# A minibinder against the N-terminal helix of a PemK-like protein

The surface covered by this binder is mostly one greasy helix near the start of the target, flanked by loops and strand ends that carry several arginines. The target is a PemK-like protein from Microbacterium; the family is best known for the toxins of bacterial toxin–antitoxin pairs. The binder is a 90-residue minibinder that lays helices across that surface. Both the structures and the effects described here were computed, and none has been checked at the bench.

Target sequence: MAFSTLLRGLVRALTGRPARAEEVDIRTTRGIRVAYSPSPGGAADGGEIVWTWVPFQENPRQGKDRPVLVIGRAGRAHAWAMKLTSKSHVGDREYVSLGSGAWDASRRESWLDLDQLYRVPDAAVRREAAALDARTFRRVAAELQRRYGWRI

Starting binder sequence: DTEEEVDEILEEIRDDEEIEDVELYRKKMIKKLKKVVKKLAKLFPKAAKKLEKLYKKYMKKAKKNANDIDGMEDFAAEFAVAIAEEIEKQ

Here is the predicted structure of the unmutated complex.
Amino acid sequence: MAFSTLLRGLVRALTGRPARAEEVDIRTTRGIRVAYSPSPGGAADGGEIVWTWVPFQENPRQGKDRPVLVIGRAGRAHAWAMKLTSKSHVGDREYVSLGSGAWDASRRESWLDLDQLYRVPDAAVRREAAALDARTFRRVAAELQRRYGWRI
Amino acid sequence: DTEEEVDEILEEIRDDEEIEDVELYRKKMIKKLKKVVKKLAKLFPKAAKKLEKLYKKYMKKAKKNANDIDGMEDFAAEFAVAIAEEIEKQ
């Protein structure tokens, strides 16, 4: 049985509901370490792009599955992540281009939203899509350090 | 099929009743944790000692750290990761 399948079933059994990502206040959240350490298997690590249900900011009872970039661990059972979009944001300082890669079947350019931070339970991860290359991740990490002062 | 047996165990334990009372939620979760360990230890006897050790470790943590429903859910998530890692070794 795959790790992620077992983990989702365990959390559902214990809590009575599926695990889900939640948006946190990016300005006040503490203890974030941005780290590049993609690895096969197990929980997602920094540099991996995964799919998870993300609540809408305006109506958090609704949401949709979206690709998110894991930027680091948030304890033993959670990850810090930021959402991707294929909508172009050229010239928008709130976004960083990730280029294109295996995480998008259409190979469209993806943009990372730097203004919203999510705490994602490992049990909420539905699918690993790909790892971001180290060079691109370093650009993201440098921007996050500049904007928020997070450790690297 | 071991995967089917695990699925049956987890389905048997699952209760989707929403509970707002923190102490009732805690009581039910503790019962579920005990059931998970007991049934999985029977299914994976080579892991039984480790699973029981994990249960005791996490019960100590629950007494110290899980004072509301959100805290209980974070606690359950950590327990679930520890169990899943141990079962994956089998």

On the target, the helix presents Phe3, Leu6, Leu7, Leu10, Val11, Ala13 and Leu14, with Met1 just before it. Around this nonpolar strip lie Arg12, Arg17, Arg76 and Arg119, along with His78. In the starting design, helix 4 of the binder did much of the covering: Ala76, Phe79, Ala80, Val81, Ile83, Ala84 and Ile87 all rested on the strip or its edge. Binder Leu33 and Lys32 on helix 2 met target Leu14, and Leu10 on helix 1 met target Gly9, Leu10 and Ala13. Acidic binder residues answered the arginines: Asp16 paired with Arg12, Glu73 with Arg17, and Asp74 with Arg119. One contact was poorly matched, since binder Arg14 sat close to target Arg12. This design was the first baseline.

Trial 1. With asparagine in place of Glu3 and asparagine in place of Asp15, the predicted affinity of the binder for the target stayed about where it was, and the baseline was kept. Glu3, on helix 1, had rested against target Met1; Asn3 did the same and added a hydrogen bond to the Met1 backbone. Asp15, in the following loop, had only grazed Gly16, and Asn15 made no lasting contact. The extra hydrogen bond sits at the rim of the interface, which may be why it counted for little.

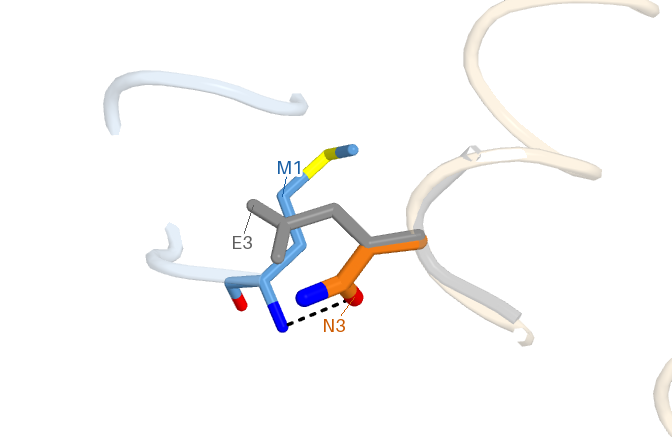
Close-up of asparagine in place of Glu3, with the old side chain in gray, the new one in orange and target Met1 in blue. Here and below, any dashes link polar atoms that lie close in one sampled model; the text goes by what most predictions agree on, which may be fewer bonds.

Trial 2. The variant had tyrosine in place of Asp15, in the loop after helix 1, and serine in place of Asp74, on helix 4; its predicted affinity decreased greatly relative to the baseline, which was retained. Tyr15 found no stable partner on the target. Asp74 had formed a salt bridge with target Arg119, and Ser74 made no lasting contact at all. The salt bridge between binder Asp16 and target Arg12 disappeared too. Serine has no charge to offer an arginine, so the loss of ionic pairing probably contributed, though the two mutations were not separated.

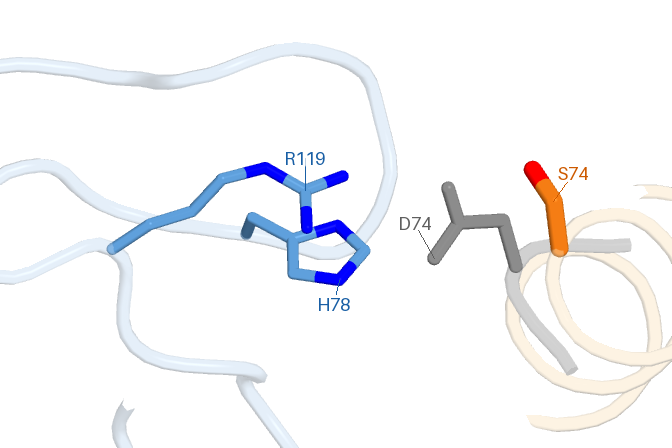
Close-up of serine in place of Asp74, with target His78 and Arg119 drawn.

Trial 3. For the variant with glutamate in place of Asp7 and lysine in place of Glu78, the computed outcome was a binder likely much looser than the baseline, so neither mutation was carried forward. On helix 1, the longer Glu7 settled against target Met1, which Asp7 had only brushed. On helix 4, Glu78 had lightly touched target Arg76 and Ala77, while Lys78 held on to neither. The salt bridge from binder Asp74 to target Arg119 was also lost. Putting a positive side chain near Arg76 is a plausible cause, but the pairing leaves it unproven.

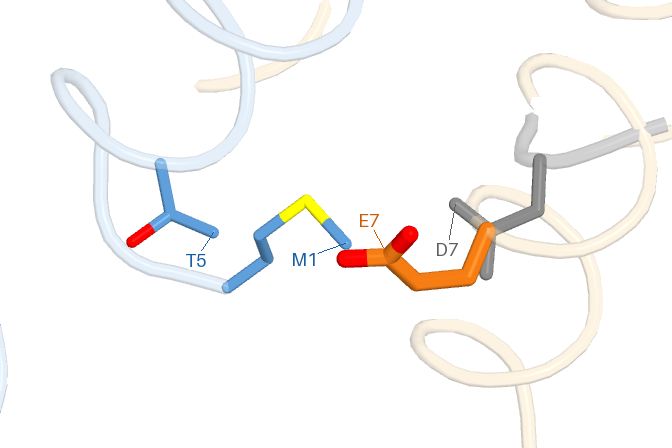
Close-up of glutamate in place of Asp7, with target Met1 and Thr5 drawn.

Trial 4. Carrying methionine in place of Leu33 and glutamate in place of Phe79, the binder was predicted to bind far worse than the baseline, which stayed in place. Leu33 on helix 2 and Phe79 on helix 4 had both pressed against target Leu14. The model could not place this variant reliably, so there are no new contacts to interpret. A charged glutamate in place of an aromatic ring beside a leucine is the likelier source of trouble, since methionine is still nonpolar.

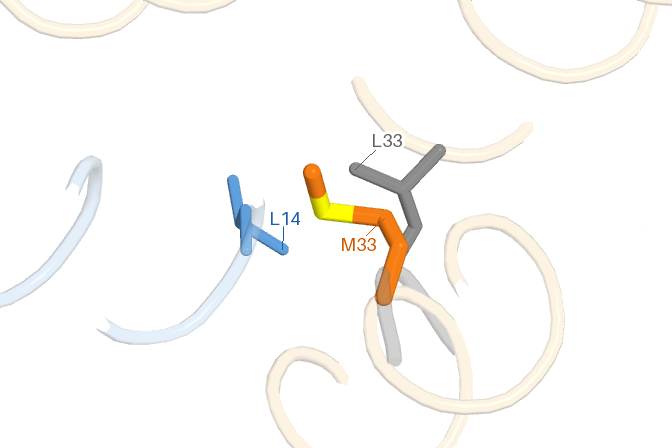
Close-up of methionine in place of Leu33, laid onto the earlier design's pose, with target Leu14 drawn.

Trial 5. The change to lysine in place of Tyr58, together with glutamate in place of Ala84, seemed to hurt predicted binding badly, and the baseline was unchanged. Tyr58, on helix 3, had made a hydrogen bond to target Arg76. Ala84, on helix 4, had fitted against target Phe3, Leu6 and Leu7. Again no dependable placement emerged. Glu84 would put a charge among nonpolar side chains and Lys58 would face an arginine with like charge; either could be responsible.

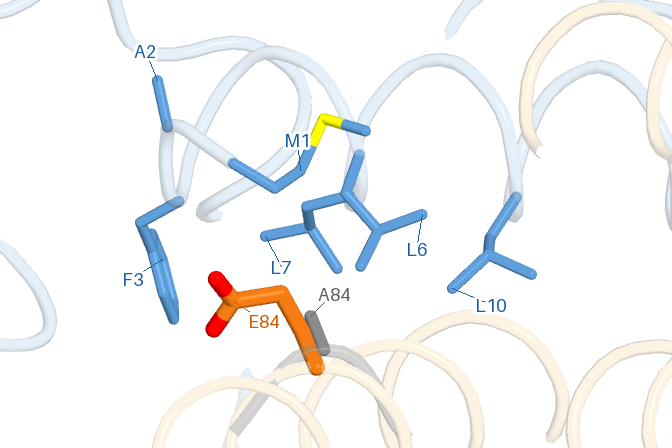
Close-up of glutamate in place of Ala84, with target Met1, Ala2, Phe3, Leu6, Leu7 and Leu10 drawn.

Trial 6. With arginine in place of Ala77 and leucine in place of Ile83, both on helix 4, the predicted affinity of the binder for the target fell, and the baseline stood. Binder Ala77 had lightly touched target Val11, Ala77 and His78; Arg77 made firm contact only with Val11. Leu83 kept the contact with target Leu10 that Ile83 had made. The salt bridge between binder Asp74 and target Arg119 was lost. Adding a positive charge to an arginine-rich neighborhood may have been unfavorable.

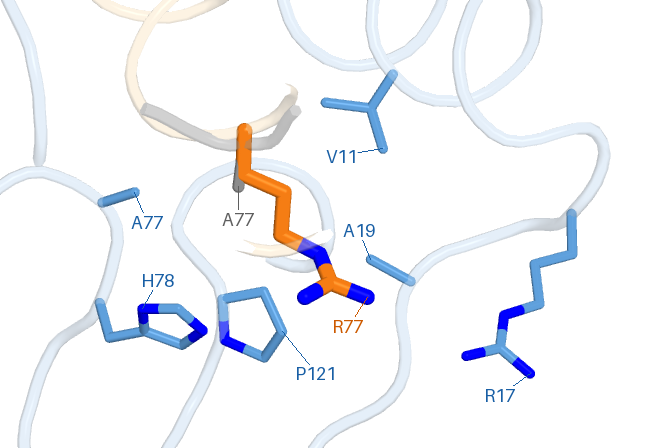
Close-up of arginine in place of Ala77, with target Val11, Arg17, Ala19, Ala77, His78 and Pro121 drawn.

Trial 7. The variant had aspartate in place of Glu78 and glutamate in place of Ala80, both on helix 4; its predicted affinity decreased greatly relative to the baseline, which was kept. Glu78 had made only light contact with target Arg76 and Ala77, whereas Ala80 lay directly on target Leu10. The model gave no trustworthy pose for the pair. Glu78 to aspartate keeps the charge, so the newly charged side chain at position 80, facing a leucine, is the more likely problem.

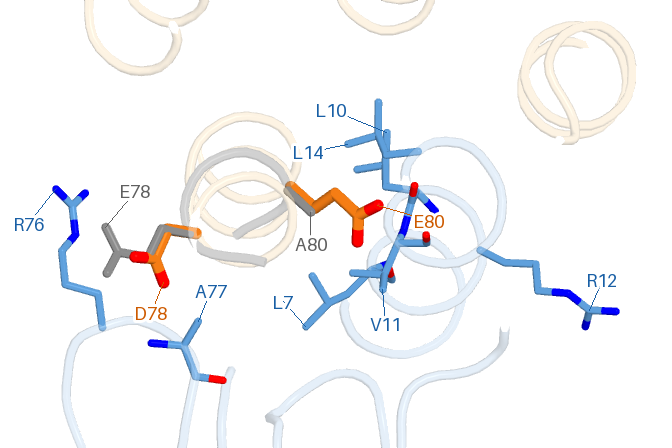
Close-up of glutamate in place of Ala80 and aspartate in place of Glu78, laid onto the earlier design's pose, with target Leu7, Leu10, Val11, Arg12, Leu14, Arg76 and Ala77 drawn.

Trial 8. For the variant with serine in place of Lys32 and glutamine in place of Glu85, the computed outcome was a binder likely on par with the baseline, and the mutations were not carried forward. On helix 2, Ser32 preserved both of the lysine's interactions, a hydrogen bond to the backbone of target Ala13 and contact with Leu14. On helix 4, Gln85 rested on target Phe3 more firmly than Glu85 had. Binder Asp74 gained contact with target His78, while Glu73 lost Thr15. The preserved contacts fit the lack of change.

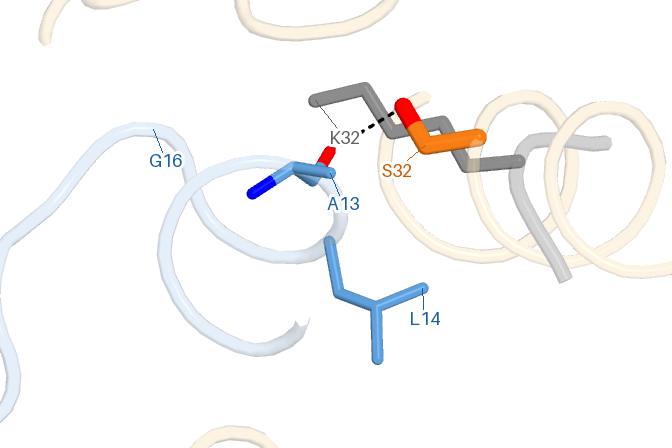
Close-up of serine in place of Lys32, with target Ala13, Leu14 and Gly16 drawn.

Trial 9. Carrying asparagine in place of Arg14 and aspartate in place of Ala82, the binder was predicted to bind better than the baseline, and this design became the new baseline. In the loop after helix 1, Asn14 still lay against target Arg12 and Ala13, but without the arginine's like charge. On helix 4, Ala82 had merely grazed target Arg76, and Asp82 formed a salt bridge with it. Asp74 also gained a hydrogen bond to target His78, although Glu73 lost Thr15 and Ala84 lost Leu7. Better charge matching is the likely explanation, but the shares of the two mutations are unknown.

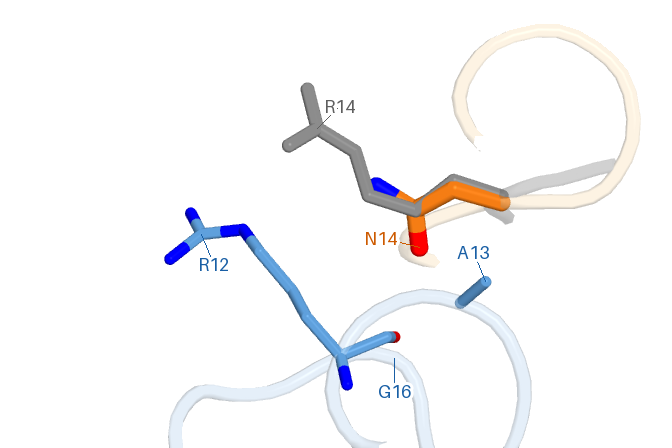
Close-up of asparagine in place of Arg14, with target Arg12, Ala13 and Gly16 drawn.

Trial 10. The change to aspartate in place of Glu3, together with arginine in place of Val36, seemed to hurt predicted binding badly, so the trial 9 design remained the baseline. Asp3, on helix 1, stayed against target Met1 and added a hydrogen bond to its backbone. Val36, on helix 2, had lightly touched target Leu10 and Leu14; Arg36 leaned on Ala13 instead. Nearby, binder Asn14 lost Ala13, and Lys32 lost both its hydrogen bond to the Ala13 backbone and its contact with Leu14. The bulk of Arg36 may have displaced these neighbors.

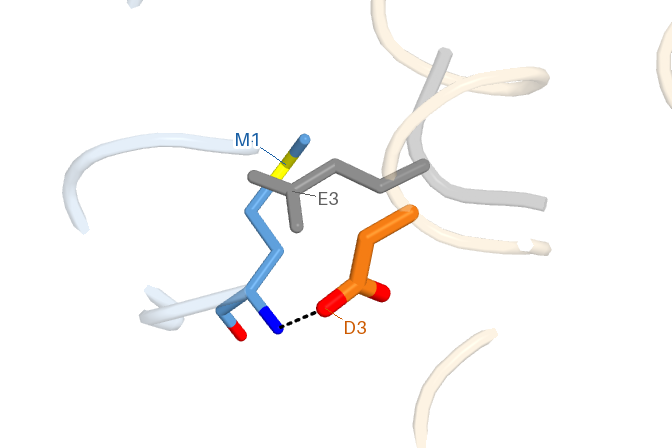
Close-up of aspartate in place of Glu3, with target Met1 drawn.

Trial 11. With tyrosine in place of Ile69 and glutamate in place of Asp74, both on helix 4, the predicted affinity of the binder for the target stayed about where it was, and the baseline did not change. Neither Ile69 nor Tyr69 made lasting contact with the target. Glu74 gave up the interactions with target His78 but kept the salt bridge with Arg119. Small exchanges followed elsewhere, including the loss of contact between binder Leu33 and target Leu14. Retaining the negative charge opposite Arg119 probably helped to hold the outcome steady.

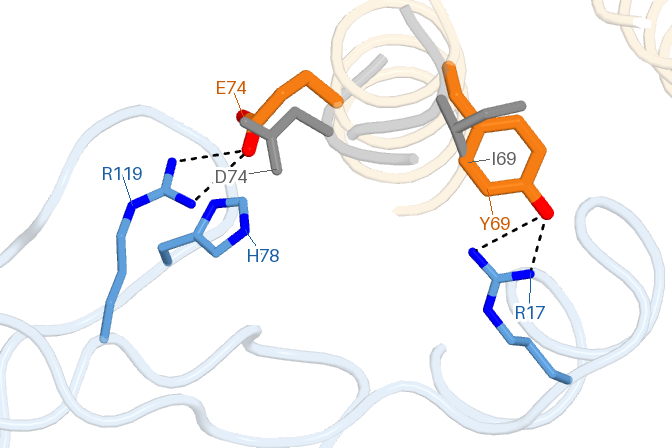
Close-up of glutamate in place of Asp74 and tyrosine in place of Ile69, with target Arg17, His78 and Arg119 drawn.

Trial 12. The variant had isoleucine in place of Glu73 and methionine in place of Glu88, both on helix 4; its predicted affinity increased relative to the baseline, and both mutations were carried forward. Glu73 had formed a salt bridge with target Arg17; Ile73 gave that up and lay against Thr15 and Arg17. Glu88 had touched only Phe3, whereas Met88 covered Met1, Ala2, Phe3 and Leu6. Binder Tyr25 also gained contact with Thr15 and a hydrogen bond to its backbone. A nonpolar methionine suits that greasy end of the target, though the gain cannot be assigned to it alone.

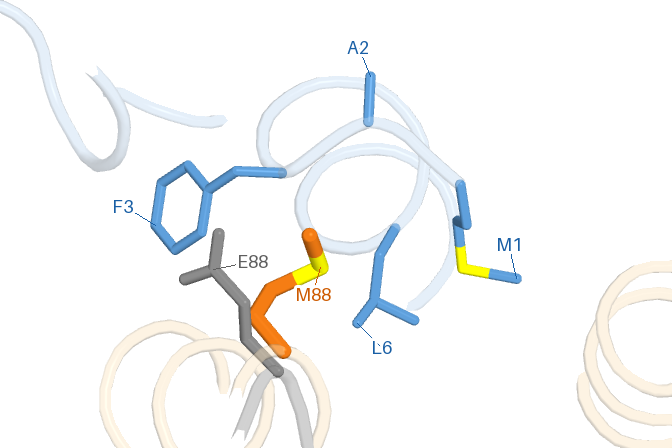
Close-up of methionine in place of Glu88, with target Met1, Ala2, Phe3 and Leu6 drawn.

Trial 13. For the variant with arginine in place of Asn14 and alanine in place of Val81, the computed outcome was a binder likely much looser than the baseline, which was retained. In the loop, Arg14 touched the same target residues as Asn14, Arg12 and Ala13, but brought like charges together again. On helix 4, Val81 had sat firmly on target Leu7 and Ala77, while the smaller Ala81 made only slight contact with Phe3 and Leu7. Salt bridges from binder Asp74 to Arg119 and from Glu85 to Arg76 were lost. Renewed repulsion at Arg12 is one probable factor, and the weaker contact at position 81 may be another.

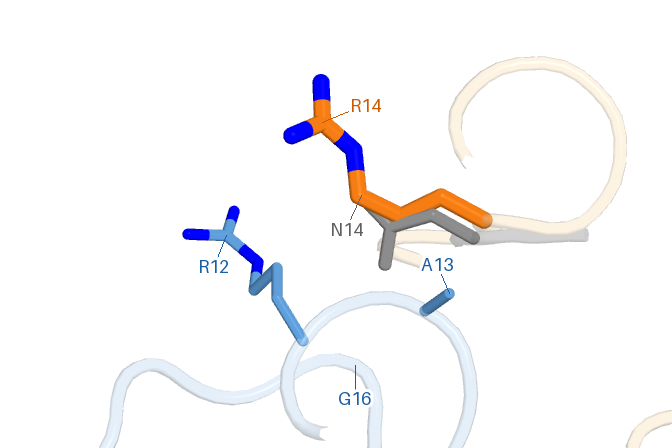
Close-up of arginine in place of Asn14, with target Arg12, Ala13 and Gly16 drawn.

Trial 14. Carrying isoleucine in place of Met29 and phenylalanine in place of Ala80, the binder was predicted to bind worse than the baseline, and neither mutation was kept. On helix 2, Ile29 still met target Thr15, as Met29 had. On helix 4, Phe80 reached target Leu10, Val11 and Leu14, where Ala80 had met only Leu10. Yet binder Ala76 and Phe79 both lost their contact with Leu14. The large ring may have pushed its neighbors out of a close fit.

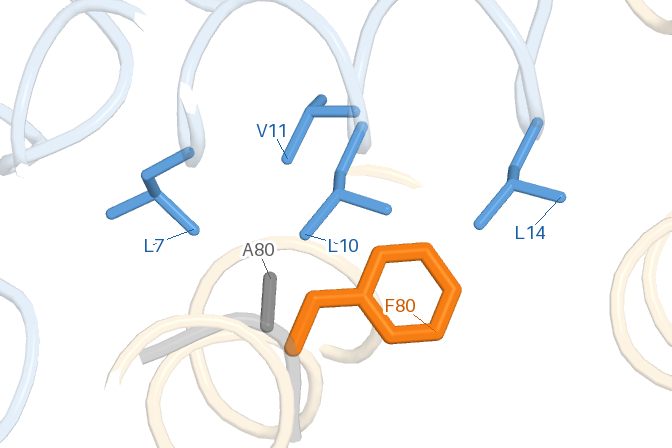
Close-up of phenylalanine in place of Ala80, with target Leu7, Leu10, Val11 and Leu14 drawn.

Trial 15. The change to phenylalanine in place of Tyr25, together with histidine in place of Ala77, seemed to help predicted binding, and the design carrying both became the new baseline. On helix 2, Phe25 stayed against target Thr15 but lost the tyrosine's hydrogen bond to its backbone. On helix 4, His77 made firm contact with target Val11, Ala19, His78 and Pro121, most of which the small alanine had missed or only brushed. Met29 and Met88 lost some contacts. The broader aromatic surface at position 77 is a reasonable explanation, although Phe25 was not tested separately.

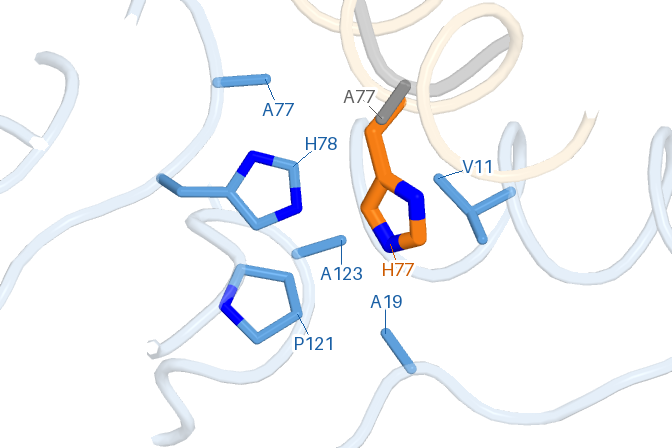
Close-up of histidine in place of Ala77, with target Val11, Ala19, Ala77, His78, Pro121 and Ala123 drawn.

Trial 16. With glutamate in place of Phe25 and phenylalanine in place of Lys32, both on helix 2, the predicted affinity of the binder for the target fell sharply, and the baseline was kept. Phe25 had covered target Thr15. Lys32 had made a hydrogen bond to the Ala13 backbone and rested on Leu14. No reliable placement was found for the variant, so its contacts cannot explain the result. Phenylalanine's side chain cannot make the hydrogen bond that Lys32 did, which may be part of the cost.

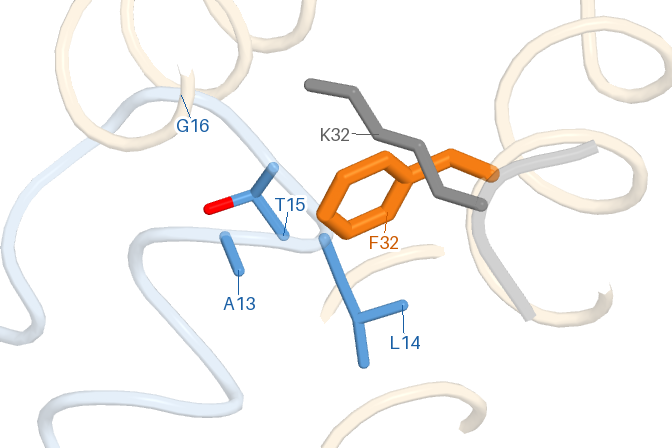
Close-up of phenylalanine in place of Lys32, laid onto the earlier design's pose, with target Ala13, Leu14, Thr15 and Gly16 drawn.

Trial 17. The variant had lysine in place of Glu18, in the loop before helix 2, and tyrosine in place of Val36, on helix 2; its predicted affinity decreased relative to the baseline, which stayed as it was. Glu18 had lightly touched target Arg17, and Lys18 made no steady contact. Tyr36 settled on target Ala13, but binder Leu10 lost that same residue and Asn14 lost Arg12. Tyrosine's bulk may have disturbed the packing around position 36, though the charge reversal at position 18 could also matter.

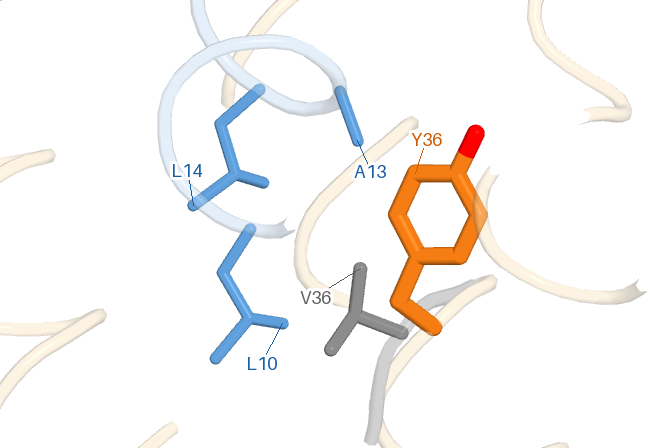
Close-up of tyrosine in place of Val36, with target Leu10, Ala13 and Leu14 drawn.

Trial 18. For the variant with glutamine in place of Glu3 and valine in place of Leu10, both on helix 1, the computed outcome was a binder likely on par with the baseline, and the mutations were not adopted. Gln3 kept its place against target Met1. Val10 still met target Gly9 and Leu10 but no longer reached Ala13, as might be expected of a shorter side chain. Binder Val36 gained target Leu10 and Met88 gained Met1, while Asn14, Ile73 and Glu85 each lost a contact. These exchanges offer no clear reason for a change in either direction.

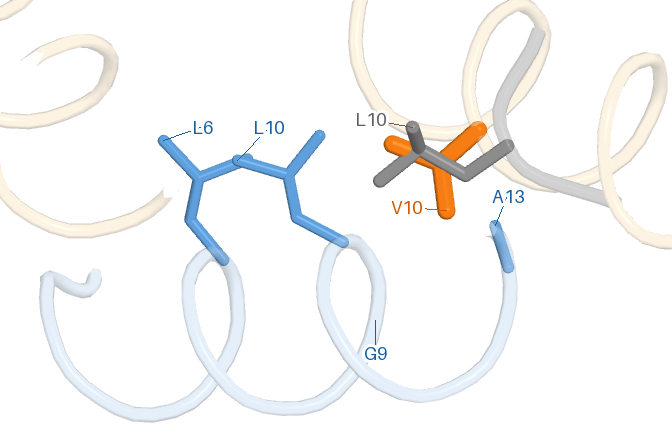
Close-up of valine in place of Leu10, with target Leu6, Gly9, Leu10 and Ala13 drawn.

The best design overall was therefore the one from trial 15. It carries Asn14, Phe25, Ile73, His77, Asp82 and Met88, and its predicted affinity is far better than that of the starting design. The model places its interface with confidence.

Final binder sequence: DTEEEVDEILEEINDDEEIEDVELFRKKMIKKLKKVVKKLAKLFPKAAKKLEKLYKKYMKKAKKNANDIDGMIDFAHEFAVDIAEEIMKQ

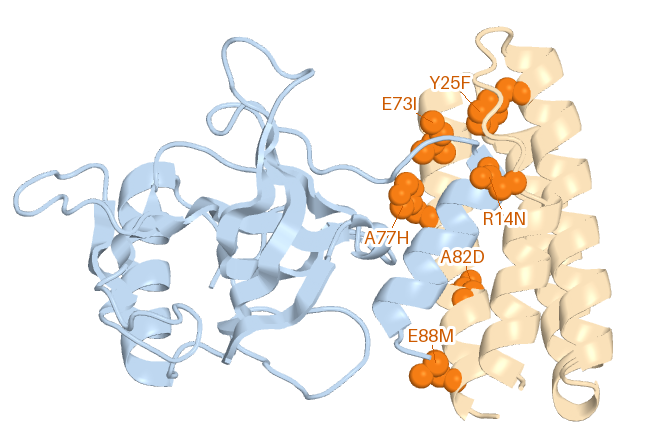
The whole final complex, with the target in pale blue, the binder in pale orange and the side chains that differ from the start shown as orange spheres.

What this target wants, as far as the predictions go, is a close nonpolar cover over its first helix with acidic side chains placed at the arginines around it. Helix 4 of the binder carries most of that cover. The predictions favor small or nonpolar residues where it meets the strip: alanine at 80 and 84, phenylalanine at 79, valine at 81. Variants with glutamate at 79, 80 or 84 all fared far worse, though each had a second mutation. Phenylalanine at 80 also came with a loss, so nonpolar character alone may not be enough where the fit is tight. At the edges there was room for more: Met88 near Met1 and Phe3, Ile73 near Thr15 and Arg17, and His77 near Val11 and His78 all arrived in designs predicted to improve.

Charge needs equal care. An acidic residue at 74 appears worth keeping opposite Arg119: aspartate and glutamate both served, while the variant with serine fared far worse. Asp82 opposite Arg76 and Asp16 opposite Arg12 follow the same logic. Positive side chains near the arginines are best avoided; arginine at 14 or 77 and lysine at 58, 78 or 18 appeared only in variants predicted to be weaker or, at 14, in the weaker starting design. Asparagine at 14 is the favored choice, with the caution that its partners changed as well.

On helix 2, the predictions favor an aromatic residue at 25 and a side chain at 32 that can hydrogen-bond to the Ala13 backbone, a role both lysine and serine filled. Valine at 36 seems better left alone, since both bulkier replacements came with losses. Helix 1 looks more forgiving: asparagine or glutamine at 3, and valine at 10, left the prediction about level. Because every trial changed two residues at once, these lessons are best treated as leads to be tested one mutation at a time.